# Mutating a minibinder against a *Chishuiella* S8 peptidase

A methionine on a strand near the end of the target chain offers a binder two things at once: a backbone to pair with and a nonpolar side chain to cover. The target is an S8 family serine peptidase from *Chishuiella* sp., possibly a single domain of it, and the binder is an 89-residue minibinder.

Target sequence: MKKIFILSAIIFGLFSCSTNKKTKEKQLTENKDLNYVKNSLIINYDPEIGNEELLKQIEKYGAKIDYKYENFNSVAITIPENKKLEDAEKFFKNVKGVSLISKNYIMKLD

Starting binder: DDDEKELQGYLNLFLKKKGNIYLLMIELYSSGILRISAYNDKTQEYVGSKEFTYDPENIKVKDFKKPEVLRKFVAKKIKEAGKEILKNQ

All structures here are predicted, and all outcomes are computed from their interfaces rather than measured.

In the starting model, F14 and K16 on the binder's first strand form backbone hydrogen bonds with target Y105, M107 and L109. Binder L23, M25 and Y39 gather around target F72, while the binder's second helix reaches target L34, L100, S102, Y105 and M107. Each round mutates the best binder so far, called the incumbent.

## Round 1

L13K+D41E+K42R is predicted to weaken binding. In the incumbent, first-strand L13 rests on target Y105, loop residue D41 hydrogen-bonds to target Y69, and K42 has no consistent partner. The variant cannot be placed reliably. A charge at a nonpolar contact is a plausible cost, but the mutations are not separated.

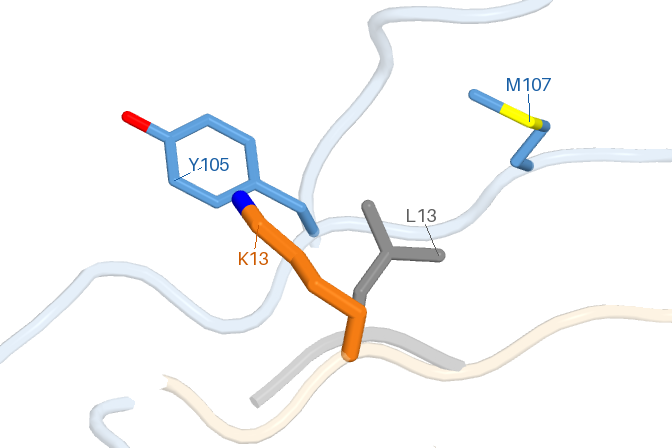
L13K overlaid on the earlier pose, with the old side chain gray, the new one orange, and target Y105 and M107 blue. Throughout, dashed lines are the polar contacts of just the one model drawn; the text counts only contacts that most of the models share.

## Round 2

With Y10F+K16L+M25S, predicted binding is essentially unchanged, and the incumbent stays. The mutations remove a hydroxyl beside target N44 and L100, a charge beside target K108, and a nonpolar contact with target F72. The variant's pose is uncertain, so contacts cannot explain this tolerance.

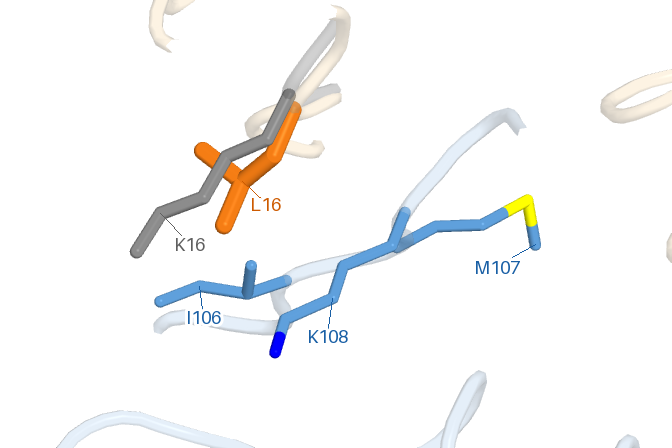
K16L overlaid on the earlier pose, beside target I106, M107 and K108.

## Round 3

L13M ranks about level with the incumbent and is not kept. The longer, flexible methionine retains target Y105 and also reaches target M107. The binder shifts, bringing its K79 against that same methionine, but the added contacts yield no clear benefit.

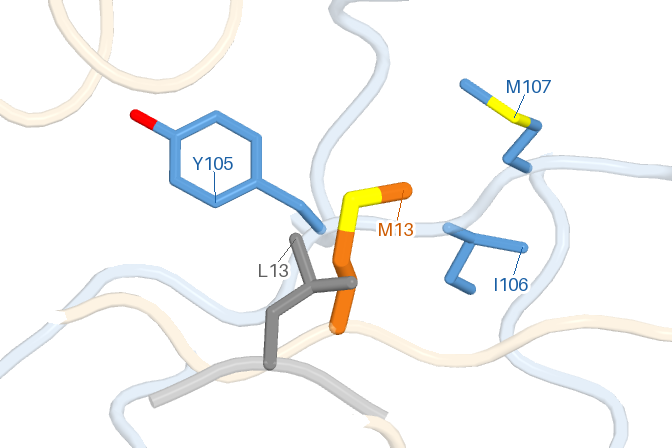
L13M with target Y105, I106 and M107.

## Round 4

Computed binding goes down with E68M+K83D+L86V. These second-helix positions only graze the target in the incumbent, E68 at target Y105 and the others at target L109. Such marginal contacts do not explain the loss, and the variant has no dependable pose.

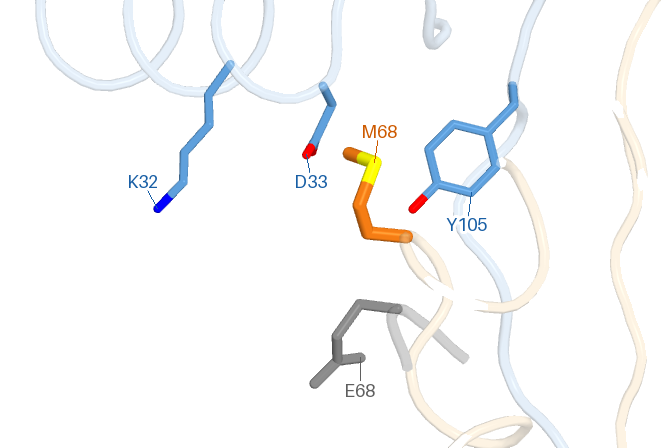
E68M with target K32, D33 and Y105.

## Round 5

The modelled interaction gets stronger with E4Y+N12L+P67E, which becomes the incumbent. On the first strand, L12 gives up asparagine's hydrogen bond to target N44, keeps target I42 and gains target F72. On the second helix, E67 trades proline's packing against target L100 and S102 for a salt bridge to target K103. Binder position 4 has no lasting contact before or after.

As the pose adjusts, binder Y10 hydrogen-bonds to the backbone of target F72, binder L70 replaces R71 against target Y105, and binder K79 meets target M107. Leucine plausibly suits its hydrophobic surroundings, though its share of the gain is unknown.

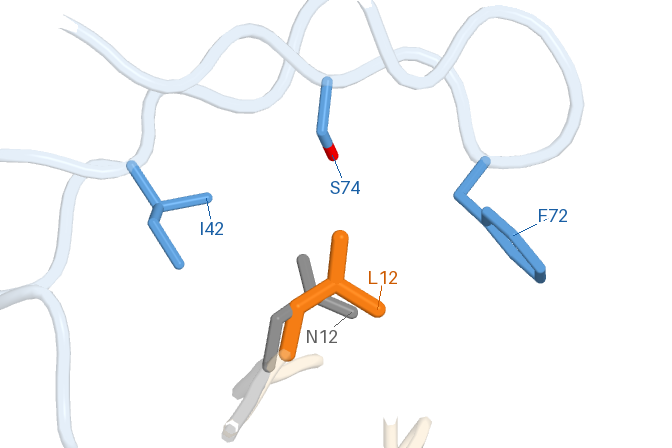
N12L with target I42, F72 and S74, the old binder overlaid on the new pose.

## Round 6

L23V+T53N+K79S ranks far worse. In the incumbent, second-strand L23 lies against target Y69 and F72, helical K79 lies against target M107, and T53 has no regular partner. Shorter side chains may leave these nonpolar surfaces uncovered, although no trustworthy pose is available to confirm it.

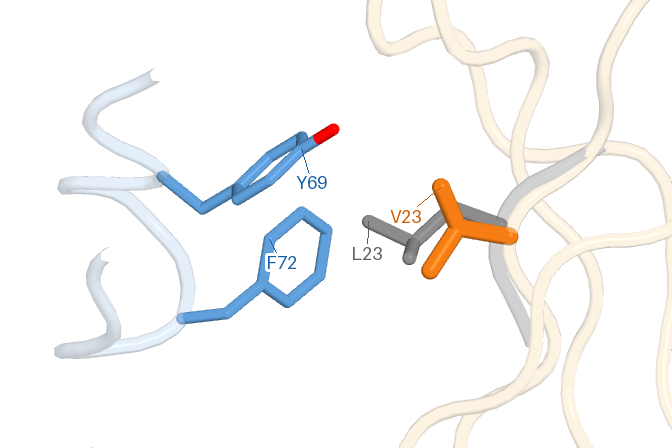
L23V overlaid on the earlier pose, beside target Y69 and F72.

## Round 7

E67A leaves computed binding about where it was and is not adopted. The salt bridge to target K103 disappears, and alanine merely brushes target I10. In the shifted pose, binder Y10 exchanges its bond to target F72 for one to target S8, and binder F14 gains target I42. The salt bridge appears dispensable, though new contacts may compensate.

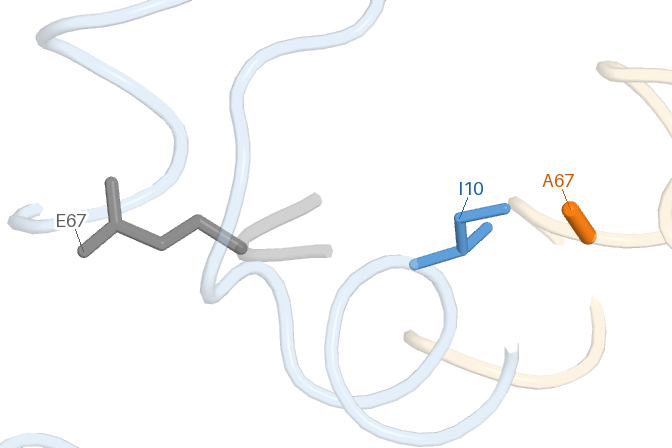
E67A with target I10, the old binder overlaid on the new pose.

## Round 8

F14M makes little difference to predicted binding, so F14 stays. Methionine loses the ring's contacts with target Y69 and N104 but keeps target I106 and the backbone hydrogen bonds to target Y105 and M107. The pose moves, and binder Q44 picks up target Y69. Strand pairing may matter more here than the aromatic ring.

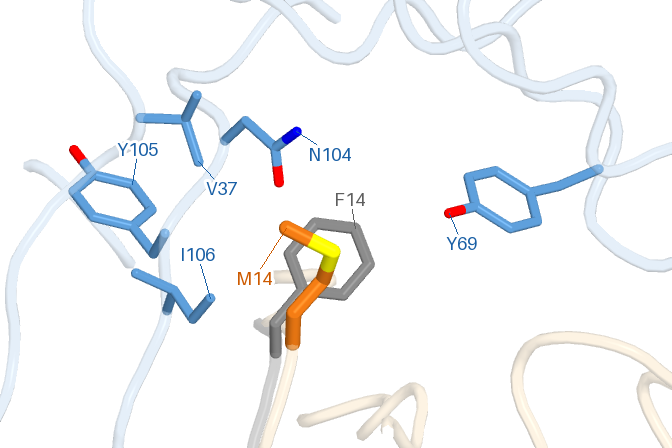
F14M with target Y69, N104, Y105 and I106, the old binder overlaid on the new pose.

## Round 9

L13M, now made on the round 5 design, is predicted to strengthen binding and is carried forward. Where leucine touches only target Y105, methionine spans target L34, Y105 and I106 in an adjusted pose. Since the same mutation is neutral in round 3, its extra reach seems useful only when the rest of the binder positions it suitably.

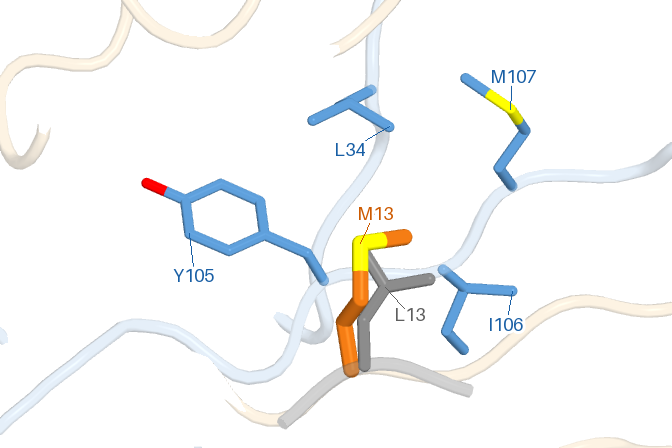
L13M with target L34, Y105, I106 and M107.

## Round 10

The modelled interaction holds steady with M25L, and the incumbent remains. Second-strand M25 touches target F72, whereas the shorter leucine finds no stable partner as the pose shifts. Other binder residues around that ring probably cover it well enough.

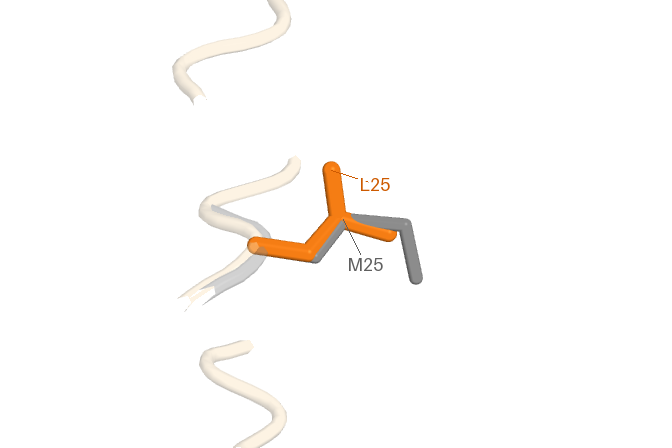
M25L, the old binder overlaid on the new pose, with no target residue near enough to draw.

## Round 11

Predicted binding is reduced by Y10I+Q44L+E67M. Binder position 10 leaves target L100 for a backbone hydrogen bond to target S8. Loop residue 44 loses its hydrogen bond to target N71 and lies against target Y69 and F72. Position 67, without a steady partner in this incumbent, meets target I10.

Binder L11 and M13 also lose target Y105 and I106, respectively. The new contacts, including a salt bridge from binder K79 to target D33, apparently fail to repay these losses.

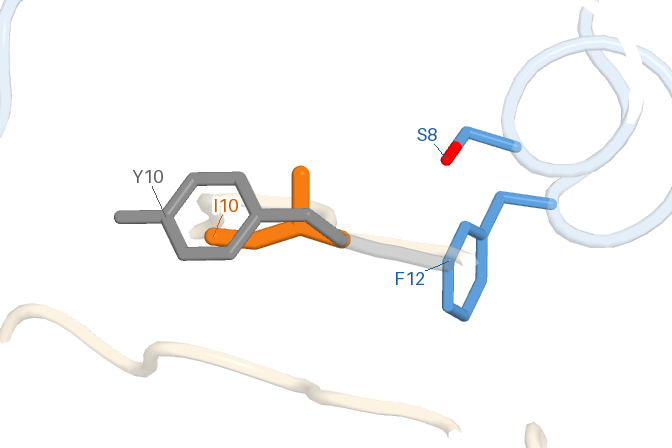
Y10I with target S8 and F12, the old binder overlaid on the new pose.

## Round 12

L11V+F14S+L15A ranks about the same and is set aside. Along the first strand, V11 loses target Y105, S14 loses target Y69 and N104, and A15 loses target M107 while keeping target L109. Yet S14 preserves the backbone pairing, and in the shifted pose binder K18 adds a backbone hydrogen bond to target D110. Main-chain bonding may offset the trimmed side chains.

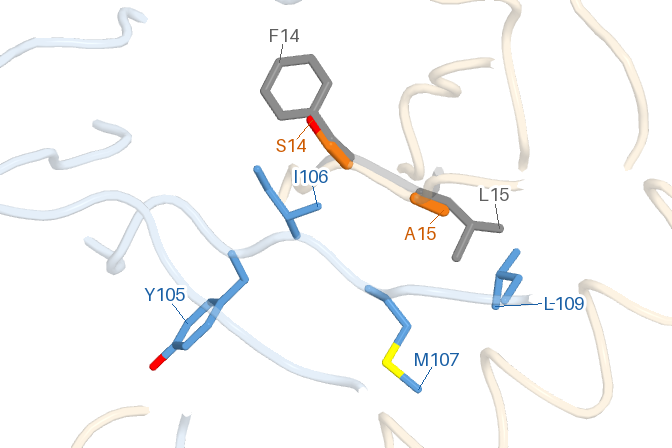
F14S+L15A with target Y105, I106, M107 and L109, the old binder overlaid on the new pose.

## Round 13

Computed binding goes up sharply with L15A+A75E, the new incumbent. A15 again keeps only target L109, and the backbone bond from binder K18 to target D110 reappears. On the second helix, A75 had rested on target L34, whereas E75 lightly touches target N31, L34 and M107. Binder E67 gains target I101 and S102, while contacts from binder L11, M13 and Q44 are lost.

Both designs containing A15 gain the bond to target D110, suggesting that a small residue lets the strands lie closer. Neither mutation is tested alone, however, so the large gain belongs to the pair.

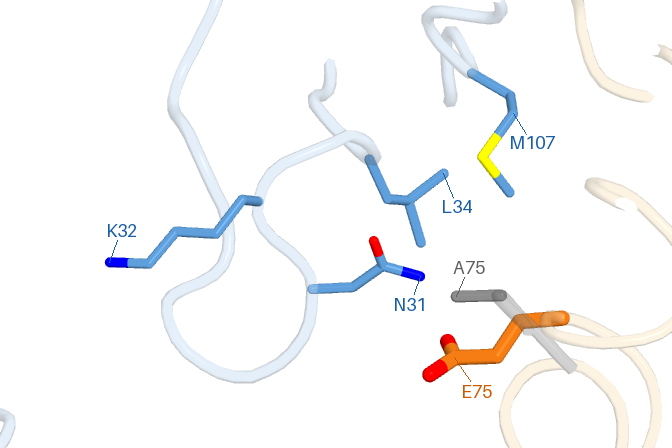
A75E with target N31, K32, L34 and M107.

## Round 14

D2P+Y54F+E67P improves predicted binding and is kept. Binder positions 2 and 54 make no persistent target contact in either design. E67 had touched target I101, S102 and Y105, hydrogen-bonding to the last, but sat near the like charge of target E89. The restored proline nestles against target L100 and S102. Binder Y10, L11 and M13 gain target L100, Y105 and M107, respectively.

Relief of charge repulsion is a reasonable explanation, although the other mutations could act through the binder's own fold.

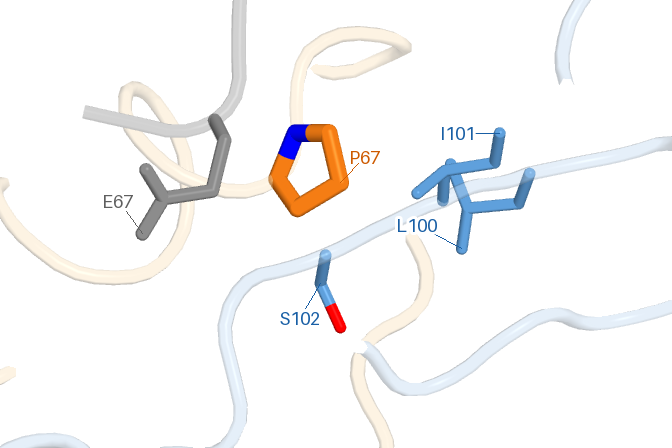
E67P with target L100, I101 and S102, the old binder overlaid on the new pose.

## Round 15

With P67R, the modelled interaction gets weaker. Arginine abandons target L100 and S102 for target F15, and the displaced binder loses the contacts of its R71 with target L34 and Y105. Compact proline probably seats this helix better than a long, charged side chain does.

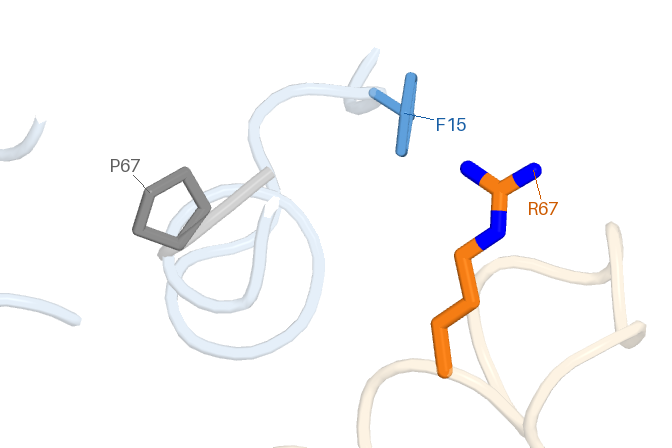
P67R with target F15, the old binder overlaid on the new pose.

## Round 16

M13F+R71Q+E75Q ranks worse. F13 adds target L34 and I106 to methionine's contacts, and Q71 retains target L34 and Y105. However, Q75 lacks the hydrogen bond that E75 now makes to target N31, and binder I78 leaves target M107 as the pose changes. The rigid ring may displace the helix, or the lost polar contact may matter. Broader packing at one position evidently need not improve the whole.

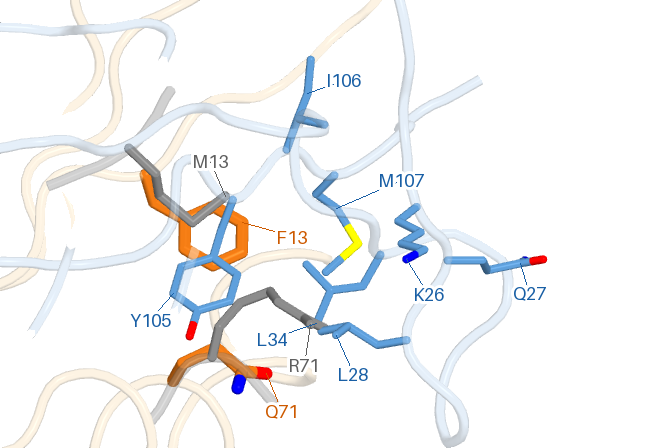
M13F+R71Q with target residues including L34, Y105, I106 and M107.

## Round 17

L12V+L23E is predicted to weaken binding greatly. V12 still touches target F72, and E23 still touches target Y69 and F72, but a carboxylate now occupies leucine's place against the rings. Shielding that charge from water is probably costly, though the smaller valine may contribute. The pose also shifts, separating binder L11 from target Y105 and binder E75 from target L34.

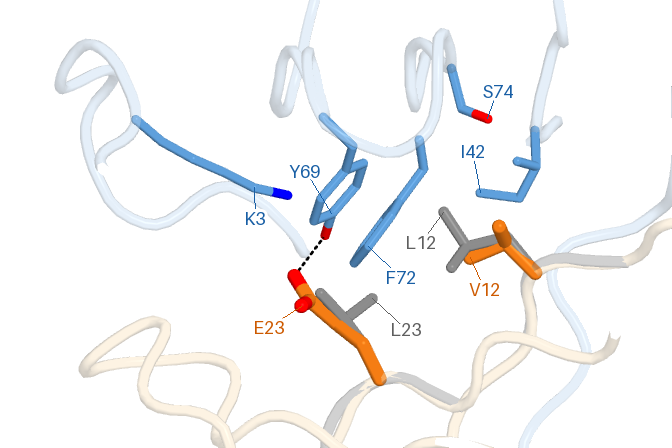
L12V+L23E with target I42, Y69, F72 and S74, the old binder overlaid on the new pose.

## The resulting design

The round 14 design is the best overall and ranks far better than the start. It carries D2P+E4Y+N12L+L13M+L15A+Y54F+A75E, with position 67 back at its original proline.

Final binder: DPDYKELQGYLLMFAKKKGNIYLLMIELYSSGILRISAYNDKTQEYVGSKEFTFDPENIKVKDFKKPEVLRKFVEKKIKEAGKEILKNQ

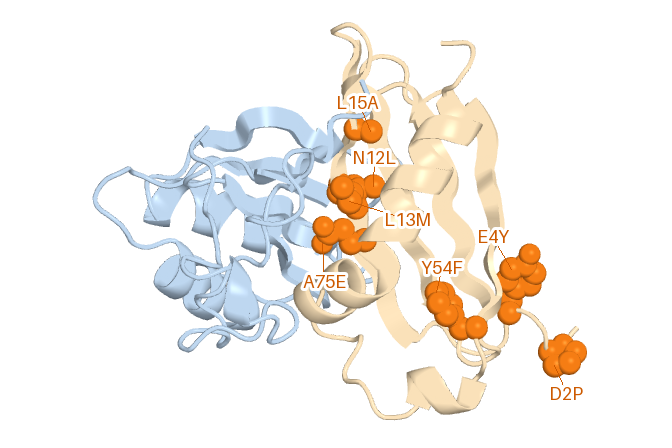
The final complex, with the target pale blue, the binder pale orange, and side chains that differ from the start as orange spheres.

## What the target wants

The predictions favor a binder strand paired with the target's terminal strand, with backbone hydrogen bonds from binder positions 14, 16 and 18 to target Y105, M107, L109 and D110. Binder position 14 tolerates losing its ring. Flexible methionine suits position 13 in a suitable background, and alanine at 15 is favored together with glutamate at 75, which in the final model hydrogen-bonds to target N31.

Around target Y69 and F72, the models favor nonpolar cover, with leucines at binder positions 12 and 23, while position 25 accepts leucine as well as methionine. On the second helix, they favor proline at 67 against target L100 and S102, with binder R71 and I78 covering target L34, Y105 and M107.

The predictions argue against arginine at binder position 67 and, less directly, against lysine or phenylalanine at 13. Shortening or charging binder L23 deserves particular caution, since both of the largest computed losses include such a change, although always alongside other mutations.